Fitting a helical minibinder to a Pseudomonas PilZ domain

This site on a PilZ domain-containing protein from Pseudomonas poses a mixed chemical problem: its strands expose aromatic and aliphatic side chains right beside charged ones. A binder has to cover the former without stranding the latter. All structures and binding effects described here were computed, and none was measured.

Target: MTITTKDWIAQIDRMPGAASFRTFGTVTVANSGITARLVLSEVQDKSYDLRLDLKIEDTGAIALQVLTDRFVEYRVAGESNVTGVSIFFEGKLLHHIDKVLITA

Starting binder: NIFIFYYMKDKEEMAEMISKMSKEELIEVLSEFLNDEDKDVIEKIKGFSEKDLRMILLAMVTSVMDKNLSPEQAKQKMRQYLKQYVQQIVEENQ

Predicted starting complex, target first:
């Protein structure tokens, strides 16, 4: 399945008592009947590089046959020391984020 | 028109709107979140790439959307986050 993606961002929010980490981006899919989601990969290593999987699913619903942008986000509560994110699609590296934005 | 950023509740719609902005539009919108005392920040963003400008706007607006803030609180947070992101990009480009 052919996709394109853009605007990948990883962010740590260091708000006291409400810290969190998220990674998000935009995925262009072939029609409005296709969904996307971003999930934690089952395979991780001991690095500070977080591995995520992009999952694409055709729902089979009757859909507009127009290119459709999907916003995907992985979010987890708590403090984080992630310094990079590797995003995989169908077992292949799709994109690597080497800059994690930090807010407080 | 920056008022839409305070009231939009759907991150996908927000991202789609931002994806259509030119570099010039991104600079104009980001500048609207800043005050007269932030002239140094405004000058710095004029020198950023379109990719970095889009990244900043996406990150700051979606962060505020997670927090259930009043429009006035959202404005204050938007300015705070914008300044923090600008500083980080400047430091990384050194």
């Amino acid at each position: 399945m052919t996709i394109t993606t853009k605007d990948w961002i990883a962010q740590i929010d260091r708000m006291p008592g409400a810290a969190s980490f998220r990674t998000f981006g935009t995925v262009t899919v072939a029609n409005s009947g296709i969904t996307a989601r971003l999930v934690l990969s089952e395979v991780q290593d001991k690095s500070y590089d977080l591995r995520l999987d992009l999952k694409i699913e055709d729902t089979g619903a009757i859909a507009l046959q127009v290119l459709t942008d999907r916003f995907v986000e992985y979010r987890v509560a708590g403090e984080s020391n992630v310094t990079g994110v590797s995003i995989f699609f169908e077992g292949k590296l799709l994109h690597h984020i080497d800059k994690v934005l930090i807010t407080a | 028109n920056i008022f839409i950023f305070y009231y939009m509740k759907d991150k996908e719609e927000m991202a789609e709107m931002i994806s259509k902005m030119s570099k010039e539009e991104l600079i104009e919108v980001l500048s609207e979140f800043l005050n007269d005392e932030d002239k140094d920040v405004i000058e710095k963003i004029k020198g950023f790439s379109e990719k970095d400008l889009r990244m900043i706007l996406l990150a700051m607006v979606t962060s505020v959307m997670d927090k259930n803030l009043s429009p006035e609180q959202a404005k204050q947070k938007m300015r705070q986050y914008l300044k923090q992101y600008v500083q980080q990009i400047v430091e990384e480009n050194q």

Each mutant carried binder edits made on the best design so far, the incumbent.

T62Q+Q88K changed a threonine that touched the target's Phe71 and hydrogen-bonded to its Arg22, and a glutamine bonded to its Ile102 backbone. The mutant was predicted to weaken binding greatly. The binder shifted pose, with Gln62 reaching the target's Trp8 and Ile9 and Lys88 only grazing Phe71, so either edit may have dislodged it.

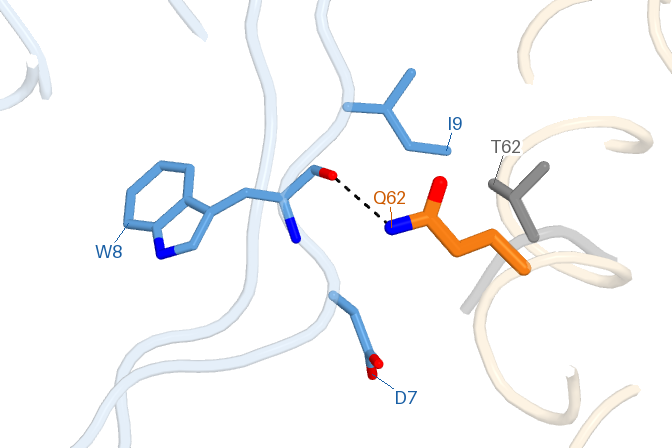
T62Q near target Asp7, Trp8 and Ile9, with the old binder laid onto the new pose (old side chain gray, new orange, target blue). Throughout, dashed lines are the polar contacts of just the one model drawn; the text follows the consensus of the predictions, so the two can differ.

In A59I+Q80E, the alanine's backbone had bonded to target Arg22, and the glutamine to the target's Ala104 backbone. Predicted binding diminished. Ile59 added contacts with target Ile9, Gln11, Phe24 and Leu101, while Glu80 held nothing steadily. Crowding or the lost hydrogen bond could have been responsible.

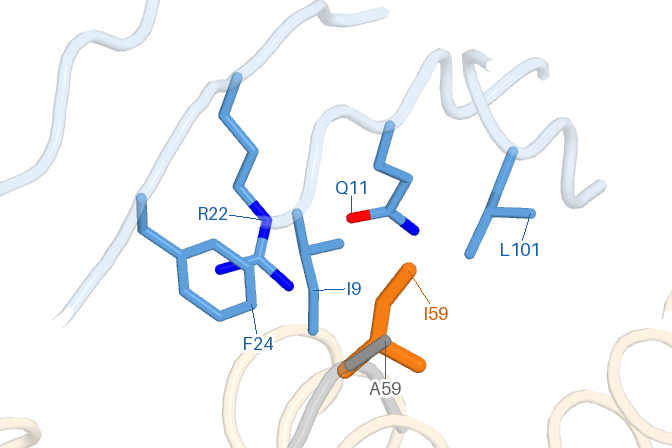
A59I with target Ile9, Gln11, Arg22, Phe24 and Leu101.

E12H+L58G replaced a glutamate that paired with target Arg70 and bonded to the Phe71 backbone, plus a leucine resting on target Asp7 and Ile9. Binding was predicted to weaken sharply. His12 only lay against Phe71 and Gly58 had no steady partner, so polar anchoring and nonpolar cover probably suffered together.

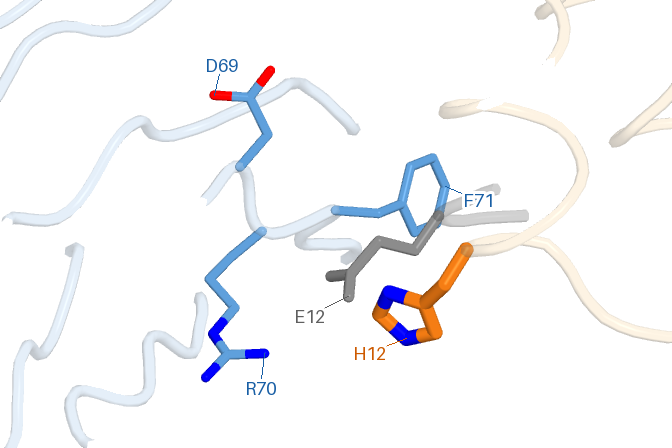
E12H with target Asp69, Arg70 and Phe71.

E16N+T62M altered a glutamate with no steady target contact and the threonine beside target Arg22 and Phe71. This pair was predicted to boost binding and became the incumbent. Asn16 only brushed target Thr26 and Asp69, whereas Met62 lay across the target's Phe24 and Phe71, and binder Leu58 also reached Phe24. Flexible methionine suits aromatic surfaces, making it the likelier contributor, though it was not tested alone.

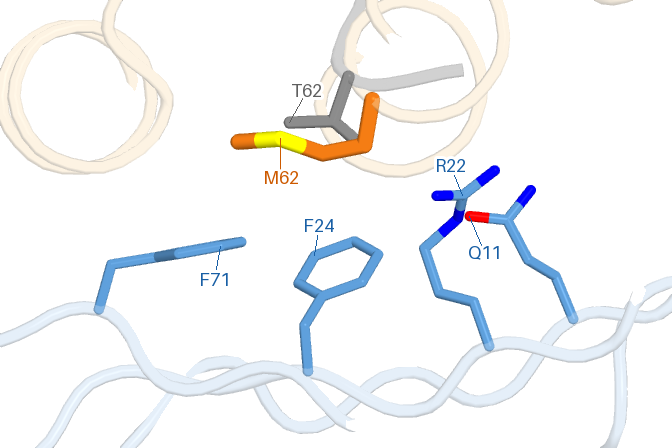
T62M with target Gln11, Arg22, Phe24 and Phe71.

With K11L+Q88R, the edits fell on a lysine that touched target Phe71 and paired with Glu73, and on the glutamine bonded to target Ile102. A large loss of binding was predicted. Leu11 kept Phe71 but could form no salt bridge, and Arg88 bonded to the target's Val100 backbone instead. Both long cations tried at 88 lost the Ile102 bond, suggesting that glutamine fitted better.

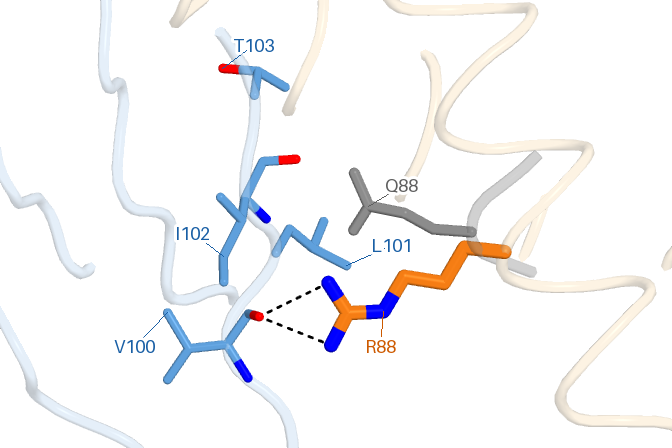
Q88R with target Val100, Leu101, Ile102 and Thr103.

A15I+L58V exchanged an alanine against target Phe71 and the leucine covering target Asp7, Ile9 and Phe24. The combination was predicted to diminish binding markedly. Ile15 added Phe24, but Val58 lost Asp7, and binder Glu12 lost its bridge to target Arg70. Perhaps isoleucine crowded the interface, or valine was too short; both residues also favor helices less than those they replaced.

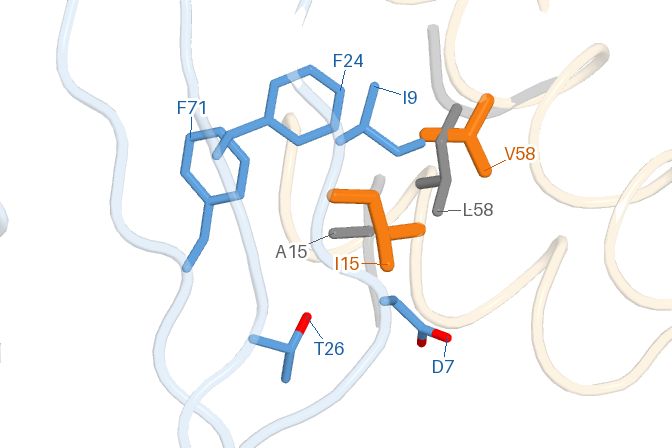
L58V and A15I with target Asp7, Ile9, Phe24, Thr26 and Phe71.

Before A59T+D66E, the alanine's backbone bonded to target Gln11, and the aspartate bridged target Arg22 and Arg75. The edits were predicted to weaken binding. Glu66 kept both salt bridges, while Thr59 traded the backbone bond for contact with target Ile9, Gln11 and Leu101. That pointed tentatively to tight space at 59.

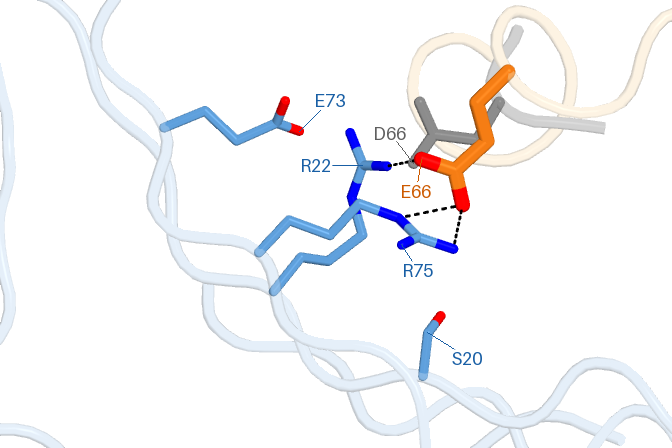
D66E with target Ser20, Arg22, Glu73 and Arg75.

S19Q+A59H changed a serine grazing target Lys6 and Asp7, along with the alanine bonded to target Gln11. Predicted binding fell steeply. Gln19 hydrogen-bonded to target Thr26, and His59 met target Ile9, Gln11 and Leu101, but binder Met55 lost Leu101. The ring may have displaced useful packing.

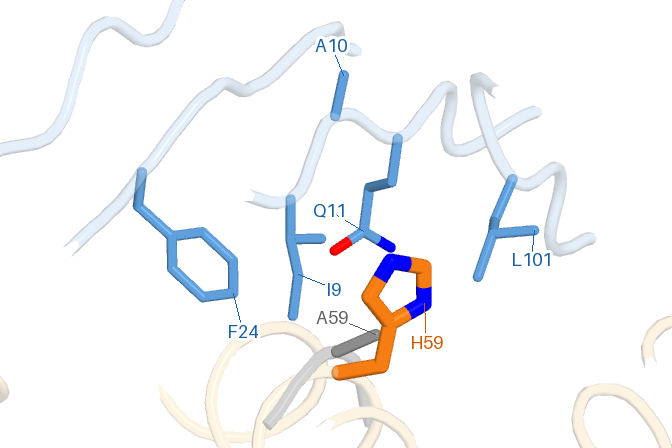
A59H with target Ile9, Ala10, Gln11, Phe24 and Leu101.

E12I+A59N substituted the glutamate holding target Arg70 and Phe71, and again the alanine next to target Gln11. It was predicted to diminish binding severely. Ile12 touched target Thr26, Asp69, Arg70 and Phe71 without any polar bond, and Asn59 bonded to Gln11. Broader contact apparently could not replace the anchoring at 12, though asparagine may also have crowded 59.

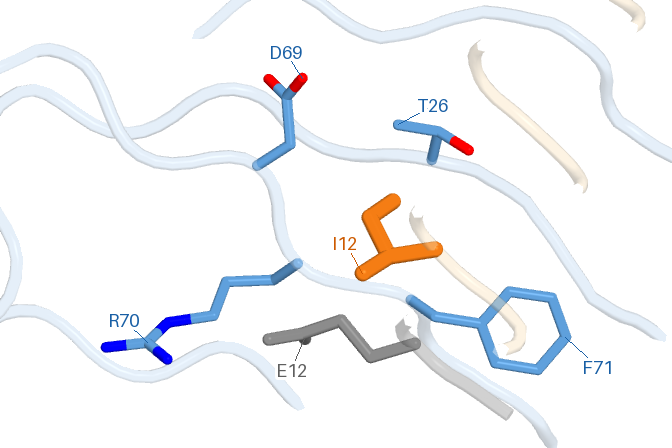
E12I with target Thr26, Asp69, Arg70 and Phe71.

M62F+Y85L involved the methionine on target Phe24 and Phe71, and a tyrosine that bonded to target Gln11 and lay over Leu101 and Thr103. Predicted binding hardly changed, and the incumbent stayed. Phe62 and Leu85 preserved those nonpolar contacts, so the tyrosine's lost hydrogen bond seemed dispensable.

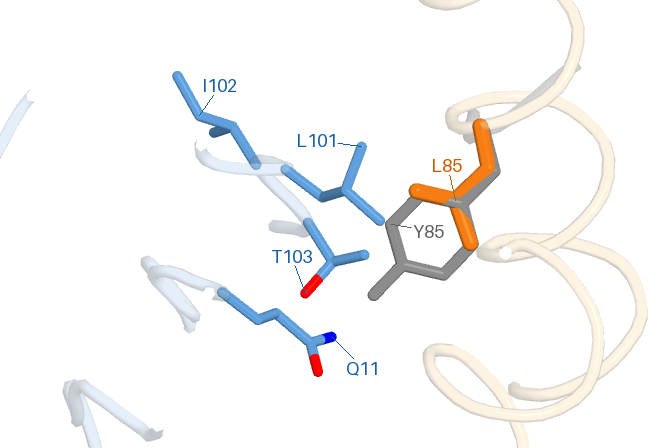
Y85L with target Gln11, Leu101, Ile102 and Thr103.

K11R+D52E swapped the lysine paired with target Glu73 and an aspartate just within reach of target Lys99. The prediction was essentially unchanged. Arg11 stayed on target Phe71 without the salt bridge, and Glu52 had no steady contact. That bridge therefore looked optional, and its loss alone was unlikely to explain the earlier Leu11 mutant.

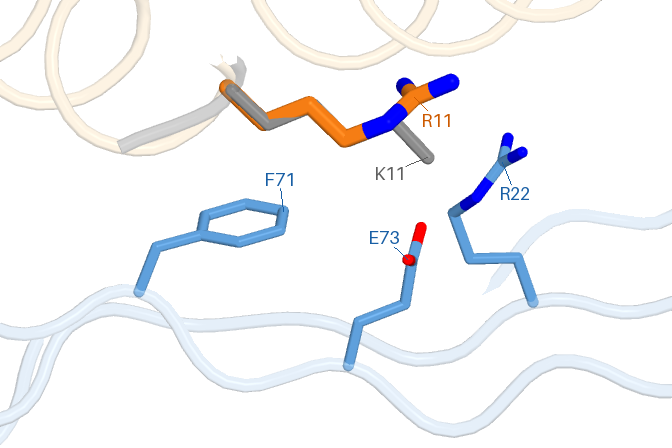
K11R with target Arg22, Phe71 and Glu73.

In S63G+Q80I, the serine had lightly touched target Gln11 and Arg22, and the glutamine had bonded to target Ala104. These edits were predicted to leave binding about level. Gly63 stayed marginal and Ile80 made no steady contact. The Ala104 bond evidently mattered little, which shifted suspicion in A59I+Q80E toward the isoleucine or the added charge.

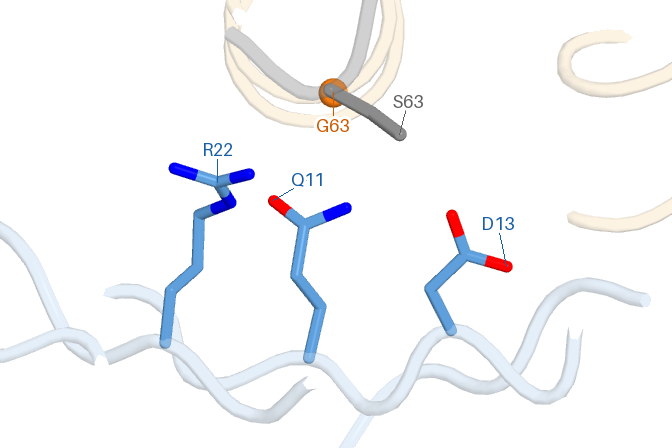
S63G with target Gln11, Asp13 and Arg22.

I2F+E92M changed an isoleucine with no steady target contact and a glutamate paired with target Lys99. No appreciable effect on binding was predicted. Phe2 remained uninvolved, and Met92 lay against Lys99, suggesting that the charge pair contributed little.

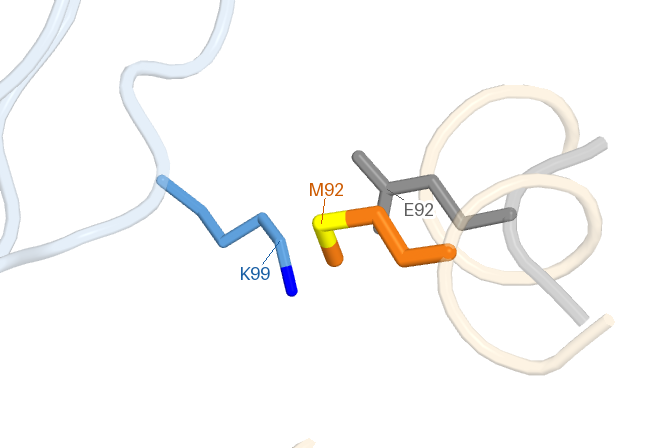
E92M with target Lys99.

K77R+Y85L combined an edit to a lysine lacking steady contacts with one to the tyrosine on target Gln11, Leu101 and Thr103. The mutant was predicted to strengthen binding and took over as incumbent. Arg77 reached target Met15, Leu85 kept Leu101 and Thr103, and binder Ser63 and Tyr81 gained hydrogen bonds to target Asp13. Since Y85L had been neutral alongside M62F, arginine may have supplied the gain, or phenylalanine may have masked a benefit of leucine.

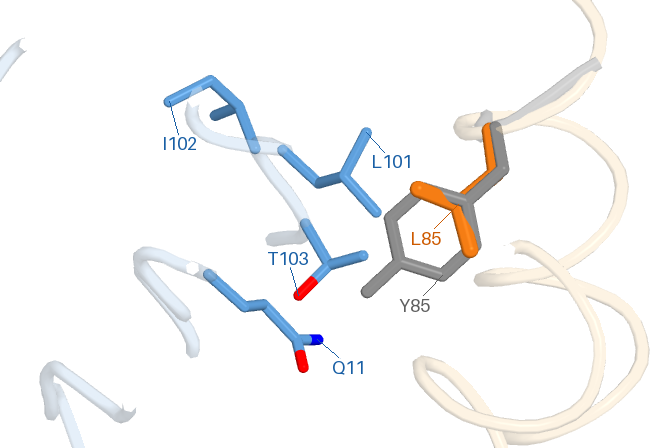
Y85L with target Gln11, Leu101, Ile102 and Thr103.

M62W+L85Q replaced the methionine over target Phe24 and Phe71 and the leucine over target Leu101 and Thr103. It was predicted to weaken binding substantially. Trp62 kept both rings, but binder Ala15 lost Phe71 and Leu58 lost Phe24, as though pushed away. Gln85 bonded to the target's Ile102 backbone and gave up the nonpolar cover that tyrosine and leucine had provided.

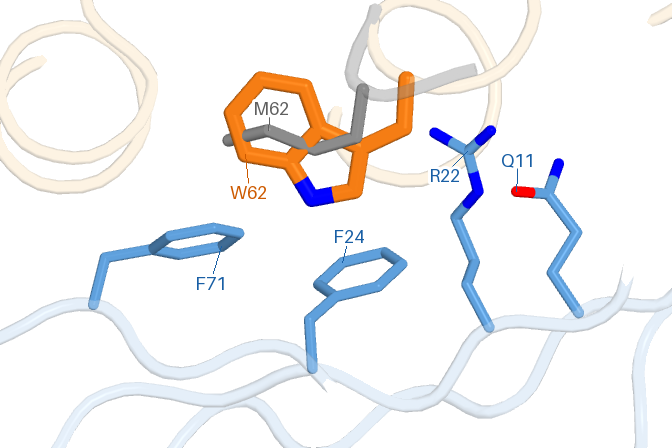
M62W with target Gln11, Arg22, Phe24 and Phe71.

E12Q+S19D altered the glutamate bound to target Arg70 and Phe71, and the serine near target Lys6 and Asp7. Binding was predicted to hold roughly steady. Gln12 bonded to the target's Asp69 and Phe71 backbones, while Asp19 paired with target Lys6 but sat near the like charges of Asp7 and Asp69. Set beside histidine and isoleucine, glutamine suggested that backbone hydrogen bonding mattered more at 12 than charge.

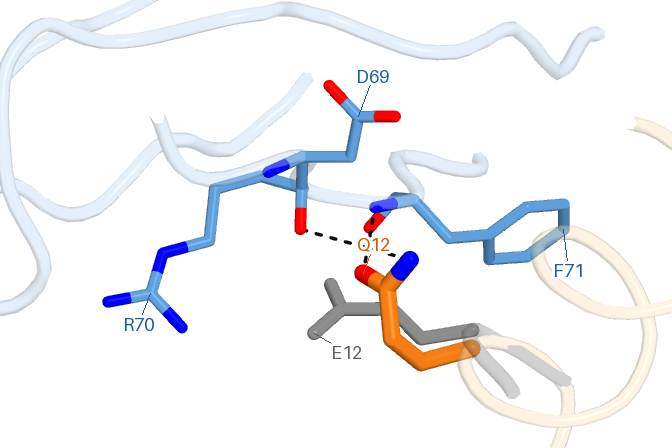
E12Q with target Asp69, Arg70 and Phe71.

The best design overall carried E16N+T62M+K77R+Y85L and was predicted to bind more strongly than the start, with a confidently modelled interface.

Final binder: NIFIFYYMKDKEEMANMISKMSKEELIEVLSEFLNDEDKDVIEKIKGFSEKDLRMILLAMVMSVMDKNLSPEQAKQRMRQYLKQLVQQIVEENQ

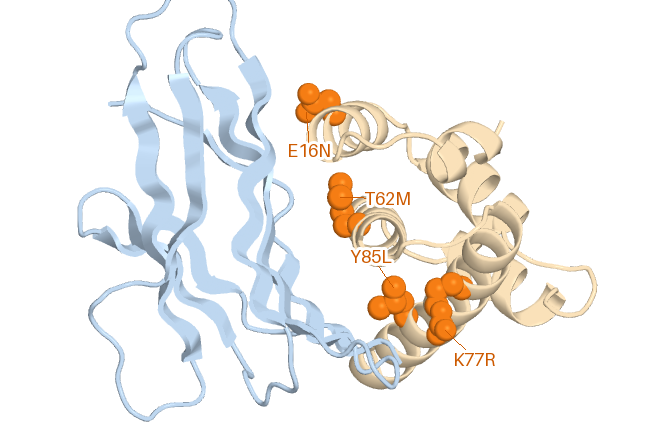
The final complex, with the target pale blue, the binder pale orange and side chains differing from the start as orange spheres.

Because edits came in pairs, the preferences at single positions are inferences. The predictions favor nonpolar cover of the target's Ile9, Phe24, Phe71 and Leu101, using leucine at binder position 58, methionine or perhaps phenylalanine at 62, and leucine or tyrosine at 85, with Met55 alongside. They favor small alanines at 15 and 59; all larger replacements appeared in mutants predicted to bind more weakly.

Around that core, they favor binder glutamate or glutamine at 12 for the target's Phe71 backbone, Gln88 for its Ile102 backbone, and lysine or arginine at 11. The best design also set Asp66 against target Arg22 and Arg75, Arg77 against target Met15, and Ser63, Lys67 and Tyr81 around target Asp13. Binder positions 2, 52, 63, 80 and 92 tolerated substitution. The predictions argue against shortening 58, tryptophan at 62, glutamine at 62 or 85, long cations at 88, and giving up the backbone hydrogen bond at 12.